# A nanobody against a cupin domain protein from Planctomycetota

Target, the cupin domain protein: MDIPQVINAGDASIGDMGQGYLVTGKNVDLRRWDEEPGNACQSSCRDYETVGYLISGQMEIEINGQCATLNPGDSWLVPAGAKHHYRIIETIVAIEATSPPGRFQHKDE

Starting nanobody, numbered sequentially like the target: DVQLQESGGGLVQAGGSLRLSCAASGSIDSLNAIGWWRQAPGKEREFVARINFMGSIKLADSVKGRFTISIDSAENTLALQMNRLKPEDTAVYYCFAVLGKQYWGQGTQVTVSS

Predicted structure:
């Protein structure tokens, strides 16, 4: 029986980093961030590729030493293996997709 | 592996304050998340507060306006400032961290008397 997968916004699981897990496919997942500014800056490096879209707020991203300010409507790409960090300037709502899915195989831990 | 050690718990009267501290064996700035959960007798563990790798702070609704979470990078410690404490804040408070998996401290008891 083929049924479309739907995740209602209120039913999304929240991961340990604050990511809201939306739908998860075999090759790609979708996640949502609702994050307020803080004081710490940290670098990350993931073994999956991430693309993102900023719905609201403002943030900076640095990827392999190159910085950009992101405003609503902007999108970004973090290649797998790329060192990156974020700085939230104004409370954000953002959507990201990862490939392979970051939700499984301890990738988001 | 990340080792976590809480301190600062104790007995305090309602309306009082306590400051909890959590020392980590590795650099706190390299963690995906670090924060606090608590467990009251007979209840499940309850989220209190955390800071994630984006530097973003989240607090449980029940403690907003009363608790403040912060990192002291120079001392490599996580702090939880708890003000205007209520008897319902009585619990064992656990430091937790996320890096490849979840790590938990052994907990520190906070008791708020009326």
């Amino acid at each position: 029986m083929d049924i479309p997968q739907v995740i209602n916004a209120g039913d999304a699981s929240i991961g340990d980093m604050g990511q809201g897990y939306l739908v998860t496919g075999k090759n790609v997942d979708l996640r949502r961030w609702d994050e307020e500014p803080g004081n710490a800056c940290q670098s990350s490096c993931r073994d999956y590729e991430t693309v993102g879209y900023l719905i609201s707020g403002q943030m900076e991203i640095e990827i392999n030493g190159q910085c950009a300010t992101l405003n609503p409507g902007d999108s970004w790409l973090v290649p797998a293996g790329a060192k990156h960090h974020y700085r939230i300037i104004e409370t954000i709502v953002a959507i990201e997709a990862t490939s392979p899915p970051g939700r499984f195989q301890h990738k988001d831990e | 592996d990340v080792q976590l050690q809480e301190s600062g718990g104790g007995l305090v009267q309602a309306g009082g304050s306590l400051r909890l501290s959590c020392a980590a064996s590795g650099s706190i700035d390299s963690l995906n998340a670090i924060g606090w959960w608590r467990q009251a007798p007979g209840k499940e563990r309850e989220f209190v507060a955390r800071i994630n790798f984006m530097g973003s702070i989240k607090l449980a609704d029940s403690v907003k306006g009363r608790f403040t979470i912060s990192i002291d990078s120079a001392e490599n410690t996580l702090a939880l400032q708890m003000n205007r404490l209520k008897p319902e804040d009585t619990a064992v408070y656990y430091c937790f961290a996320v890096l490849g998996k979840q790590y938990w401290g052994q907990g520190t008891q906070v008791t708020v008397s009326s």

No assay lies behind what follows: every structure and every binding outcome is a computational prediction.

## The CDR2 tip and the flanking loops

The first design makes Phe53→Leu + Gly55→Ser in the nanobody. Phe53 lies against the target's Met17, Trp33, Ser44 and Tyr86, and Gly55 shares a backbone hydrogen bond with target Gly38. The pair is a predicted loss. No reliable pose emerges, so the contacts cannot say why, and the starting sequence remains the template.

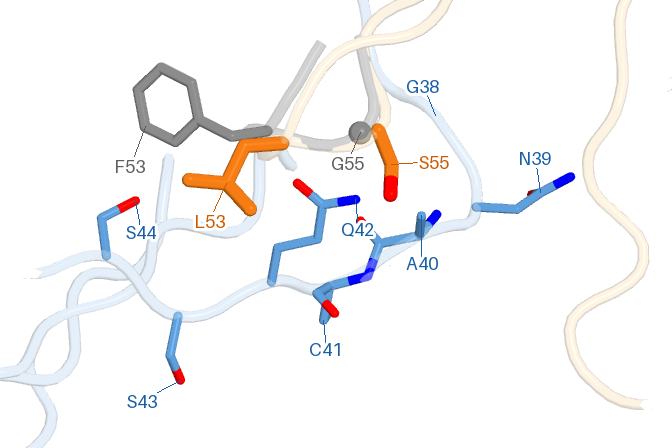
Phe53→Leu + Gly55→Ser laid onto the earlier pose near target residues Gly38 to Ser44, with old side chains gray, new ones orange and the target blue. These views use one predicted model apiece and draw its polar contacts as dashes; some don't hold up in repeat predictions, and the text doesn't count them.

Leu31→Tyr + Gly55→Phe enlarges a CDR1 residue that grazes target Gln42, along with the glycine bonded to Gly38. It scores below the template. The binder's placement is uncertain; either ring might crowd this target loop.

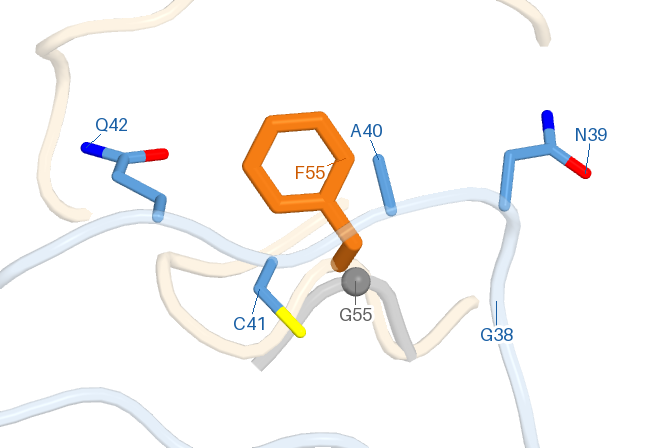
Gly55→Phe beside target residues Gly38 to Gln42.

In CDR3, Lys101→Asn replaces a side chain that only brushes the target's Glu109. The prediction is essentially unchanged, and Lys101 stays. The asparagine is just as peripheral, suggesting that the charge here contributes little.

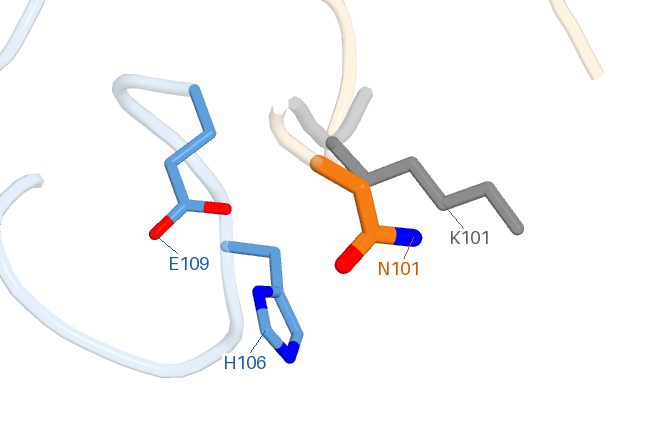
Lys101→Asn near target His106 and Glu109.

Asn32→Asp + Gln102→Arg adds charges to CDR1 and CDR3. Asn32 rests on target Met17 and hydrogen-bonds to Arg46 and the Glu109 backbone, while Gln102 hydrogen-bonds to target Asp16. This design is expected to be a stronger binder and becomes the template. Asp32 gives up the Glu109 bond but forms a salt bridge with Arg46, and Arg102 forms one with Asp16. Matching charges is the likely benefit, though I cannot divide the credit between the swaps.

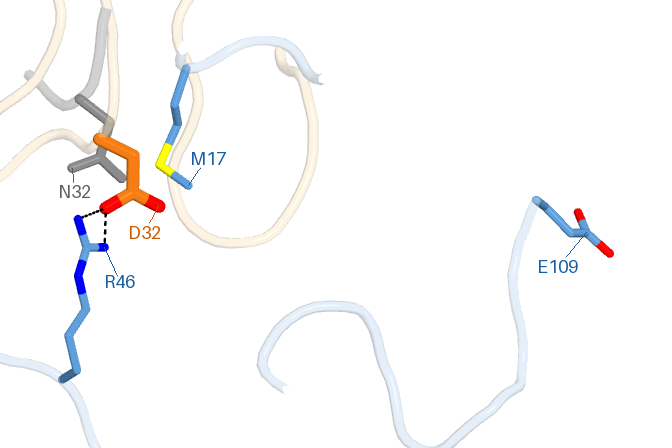
Asn32→Asp among target Met17, Arg46 and Glu109.

Asp32→Ile + Gly55→Asp alters the partner of target Arg46 and a glycine that now skims target Gly38, Asn39 and Ala40. The result is a large predicted loss, with no dependable pose. Isoleucine cannot make the salt bridge, and an aspartate may be awkward to fit against the loop, so either could be responsible.

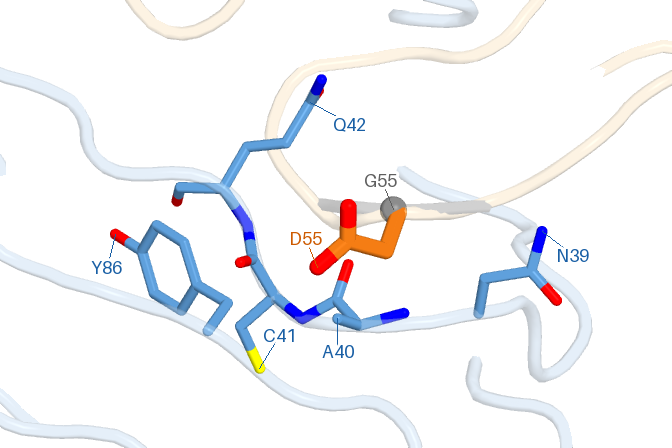
Gly55→Asp laid onto the earlier pose, with target Asn39 to Gln42 and Tyr86.

## CDR1 and the surface around Met17 and Trp33

Asp29→His changes a CDR1 residue in only light contact with target Gln42 and Ser43. It scores above the template and is carried forward. His29 hydrogen-bonds to Gln42 and the Cys41 backbone, and its own backbone pairs with that of Ser43. Elsewhere, the binder's Leu31 backbone bonds to Gln42 and its Ile57 meets Gly38. Histidine can donate hydrogen bonds where aspartate only accepts, which may help seat CDR1 along this loop.

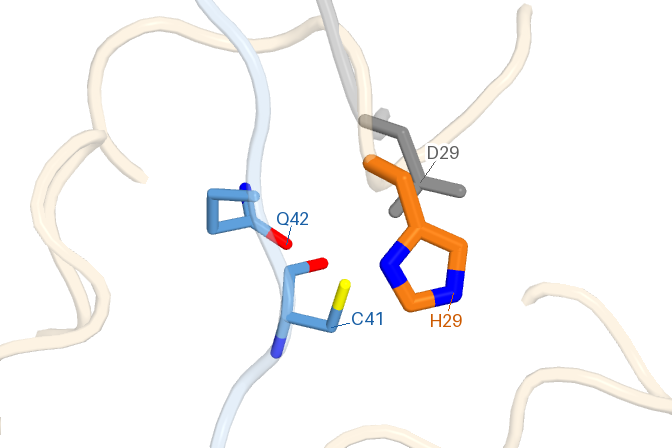
Asp29→His next to target Cys41 and Gln42.

Phe53→Tyr + Gly100→Leu adds a hydroxyl to the ring lying against target Met17 and Trp33, and a side chain to the CDR3 glycine whose backbone bonds to Glu109. A much weaker binder is expected. Without a trustworthy pose, I cannot tell a poorly accommodated hydroxyl from a distorted CDR3.

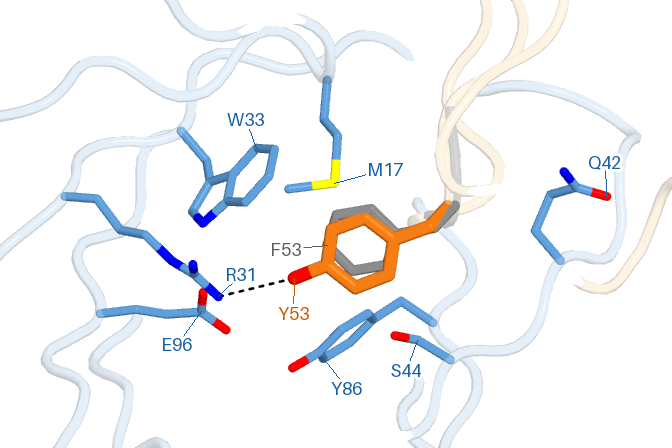
Phe53→Tyr with target Met17, Trp33, Ser44 and Tyr86 among its neighbors.

Phe53→Leu, on its own, shrinks the side chain touching target Met17, Trp33, Ser44 and Tyr86. It scores level with the template, which keeps Phe53. Leucine loses Ser44 and Tyr86 but holds on to Met17 and Trp33, so hydrophobic contact with those residues seems to matter more than an aromatic ring.

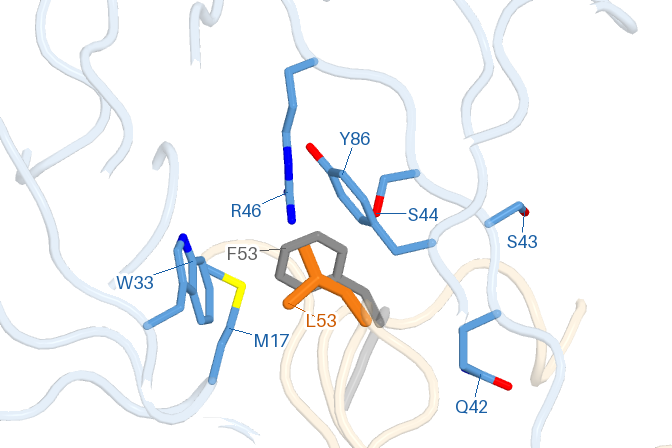
Phe53→Leu facing target Met17, Trp33, Ser44 and Tyr86.

Asn52→Ala removes a CDR2 amide that leans on target Met17 and hydrogen-bonds to both its backbone and Glu35. This single swap brings a large predicted loss, and the complex no longer settles into a credible pose. The asparagine probably ties CDR2 to both parts of the target at once, which a methyl group cannot do.

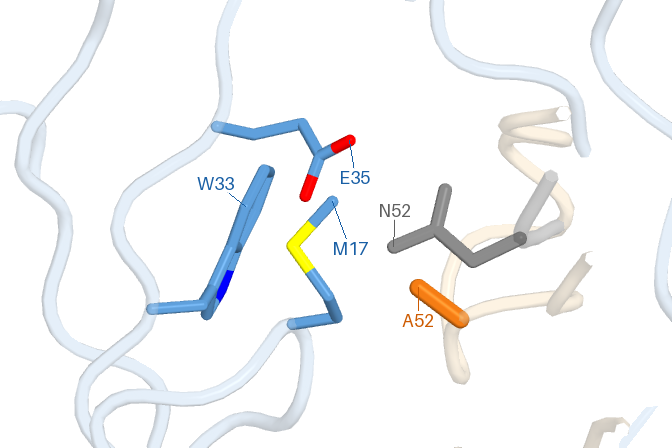
Asn52→Ala near target Met17, Trp33 and Glu35.

Met54→Phe replaces the CDR2 side chain nestled against target Trp33, Tyr86 and Ile88. It is a predicted gain and gives us a new template. The ring keeps those neighbors and also reaches Glu35, although the binder's Ile57 leaves Gly38. A broad, rigid side chain plausibly covers these hydrophobic strand residues better than flexible methionine.

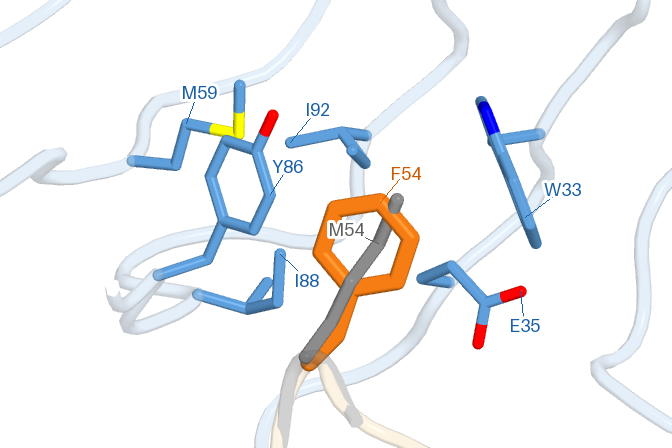
Met54→Phe against target Trp33, Glu35, Tyr86 and Ile88.

His29→Met + Phe53→Asn changes both the histidine bonded to target Cys41 and Gln42 and the ring against Met17, Trp33, Ser44 and Tyr86. The design scores far below the template. Met29 touches Cys41 and still bonds to Ser43 through its backbone, but the histidine's bonds to Cys41 and Gln42 are gone. Asn53 retains only Met17, while Phe54 picks up target Met59. Lost hydrogen bonds and lost hydrophobic cover may both contribute.

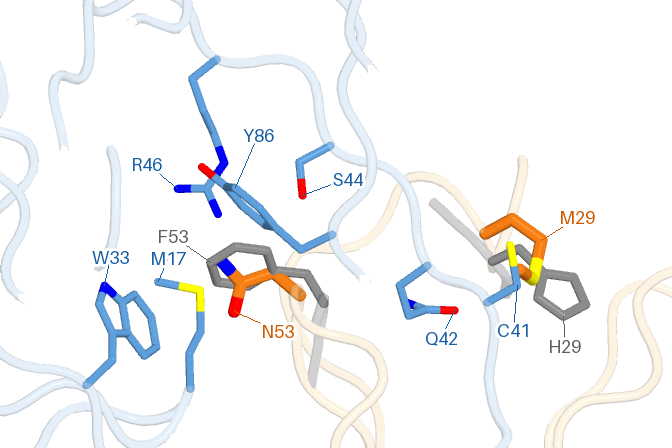
Phe53→Asn + His29→Met, with target Met17, Trp33, Cys41, Gln42 and Tyr86.

## Positions 53 and 55 and the Gln42 loop

Phe53→Met + Gly55→Thr alters the same ring and the glycine, now lightly touching target Gly38 to Ala40 and Gln42. The predicted loss is large, and no convincing pose is found. Methionine is still hydrophobic, so its shape may be unsuitable, or branched threonine may strain the CDR2 turn.

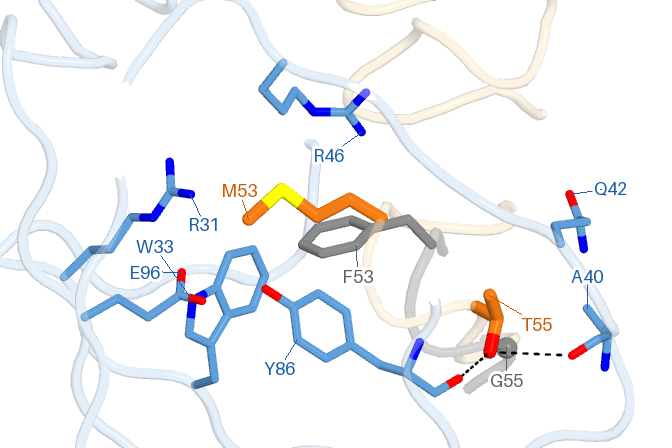
Phe53→Met + Gly55→Thr near target Trp33, Ala40, Gln42 and Tyr86.

Phe53→Arg puts a charge where the ring meets target Met17, Trp33, Ser44 and Tyr86. This design is expected to bind much more weakly. Its pose is unresolved, but a long cation would likely be costly to bury on a mostly hydrophobic patch close to the target's Arg46.

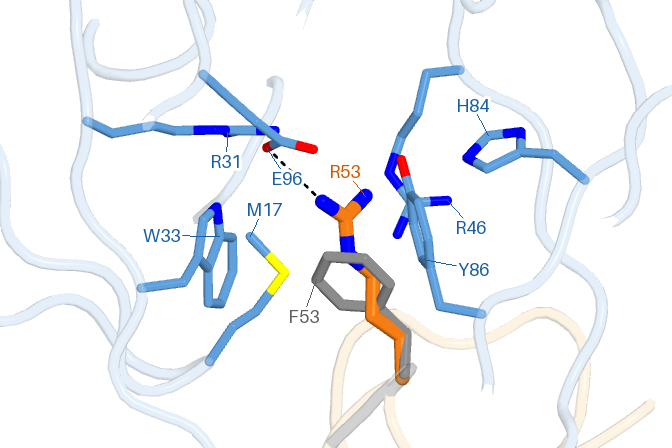
Phe53→Arg among target Met17, Arg31, Trp33, Arg46 and Tyr86.

Gly55→Ser, alone, adds a small polar side chain where glycine skims the target's Gly38 to Ala40 and Gln42. There is no clear predicted change, and Gly55 stays. Serine sits against Ala40 and hydrogen-bonds to the backbones of Ala40 and Gln42. Those bonds may only repay the cost of giving up glycine's flexibility.

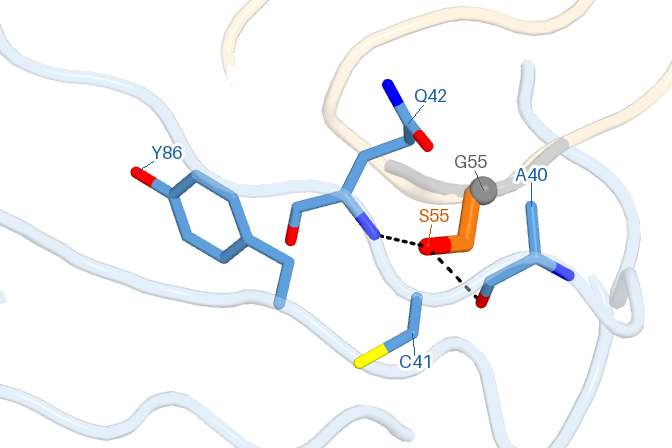
Gly55→Ser beside target Ala40, Cys41, Gln42 and Tyr86.

Phe53→Leu + Gly55→Ser repeats the first pair on the present template, replacing the ring against target Met17, Trp33, Ser44 and Tyr86 and the glycine beside Ala40. Here it scores above the template and is adopted. Leu53 touches Met17, Trp33 and Ser44, and Ser55 bonds to the Ala40 and Gln42 backbones. The binder's His29 also gains packing against Cys41, and Asp32 a hydrogen bond to Ser44.

Each swap was neutral when tried singly, and together they were a predicted loss in the starting sequence. Perhaps the intervening swaps hold the binder in a position where a smaller residue 53 lets the target loop settle closer.

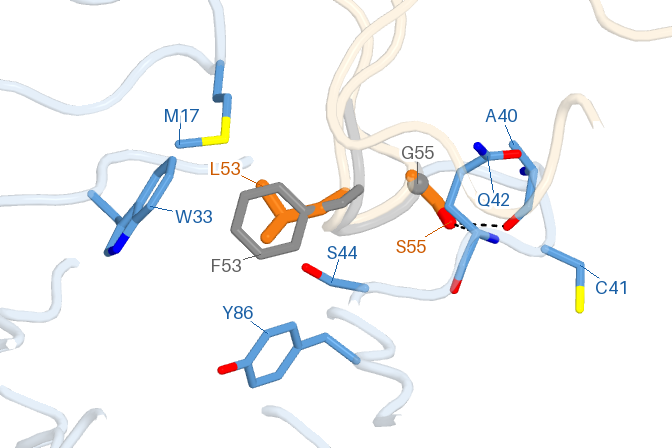
Phe53→Leu + Gly55→Ser with target Met17, Trp33, Ala40, Gln42, Ser44 and Tyr86.

## Beside Gln42 and Met17

Leu31→Thr + Arg50→Ile changes a leucine that bonds to target Gln42 only through its backbone and an arginine on the fringe of Met17, Gly18 and Glu35, no longer making its original salt bridge to Glu35. The pair is a predicted gain and is kept. Thr31 adds a side-chain hydrogen bond to Gln42, and Ile50 lies against Met17. The binder's Ile51 now meets Gln42, Leu53 reaches Tyr86, and Lys58 bonds to the Asp34 backbone. Each new side chain seems better matched to its neighbor, though neither is tested alone.

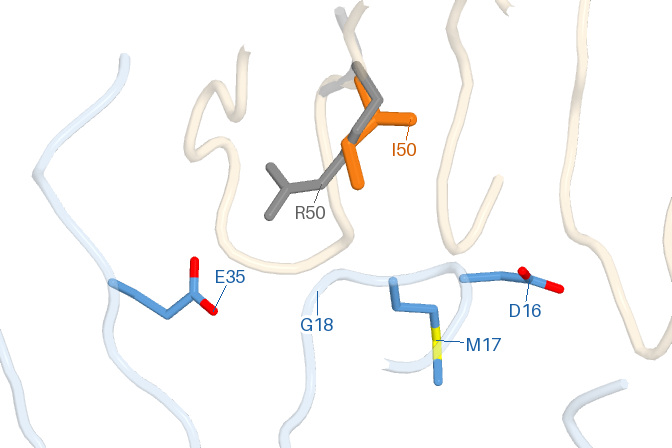
Arg50→Ile near target Asp16, Met17, Gly18 and Glu35.

## What this target asks of a binder

That last design is the best overall, scoring far above the start with a confidently predicted interface. It carries His29, Thr31, Asp32, Ile50, Leu53, Phe54, Ser55 and Arg102.

Final nanobody: DVQLQESGGGLVQAGGSLRLSCAASGSIHSTDAIGWWRQAPGKEREFVAIINLFSSIKLADSVKGRFTISIDSAENTLALQMNRLKPEDTAVYYCFAVLGKRYWGQGTQVTVSS

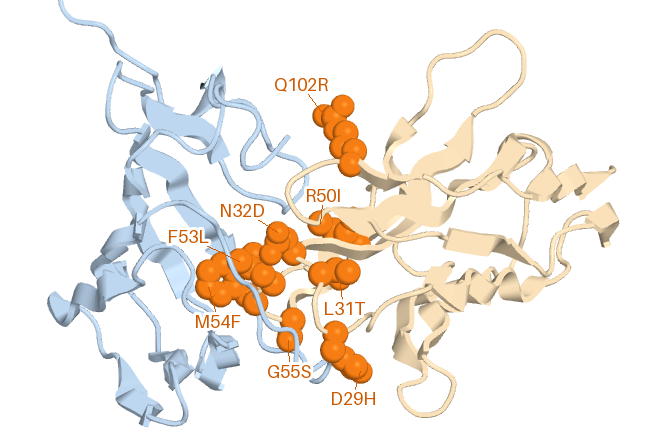
The final complex, with the target pale blue, the binder pale orange and side chains that differ from the start as orange spheres.

The predictions favor a hydrophobic center built on CDR2: phenylalanine at 54 over the target's Trp33, Tyr86 and Ile88, leucine or phenylalanine at 53 against Met17 and Trp33, and Ile50 beside Met17. The binder's Asn52 anchors this center to the Met17 backbone and Glu35, an acid also engaged by its Ser56 and Lys58.

Along the target's Ala40 to Ser44 loop, they favor hydrogen-bonding side chains: histidine at 29, threonine at 31 and, alongside Leu53, serine at 55. Complementary charges complete the interface, with Asp32 facing target Arg46 and Arg102 facing target Asp16.

The clearest things to avoid are stripping the amide from Asn52 and placing arginine at 53. Tyrosine, asparagine or methionine at 53, and anything larger than serine at 55, also look risky, although those predicted losses all come from paired swaps.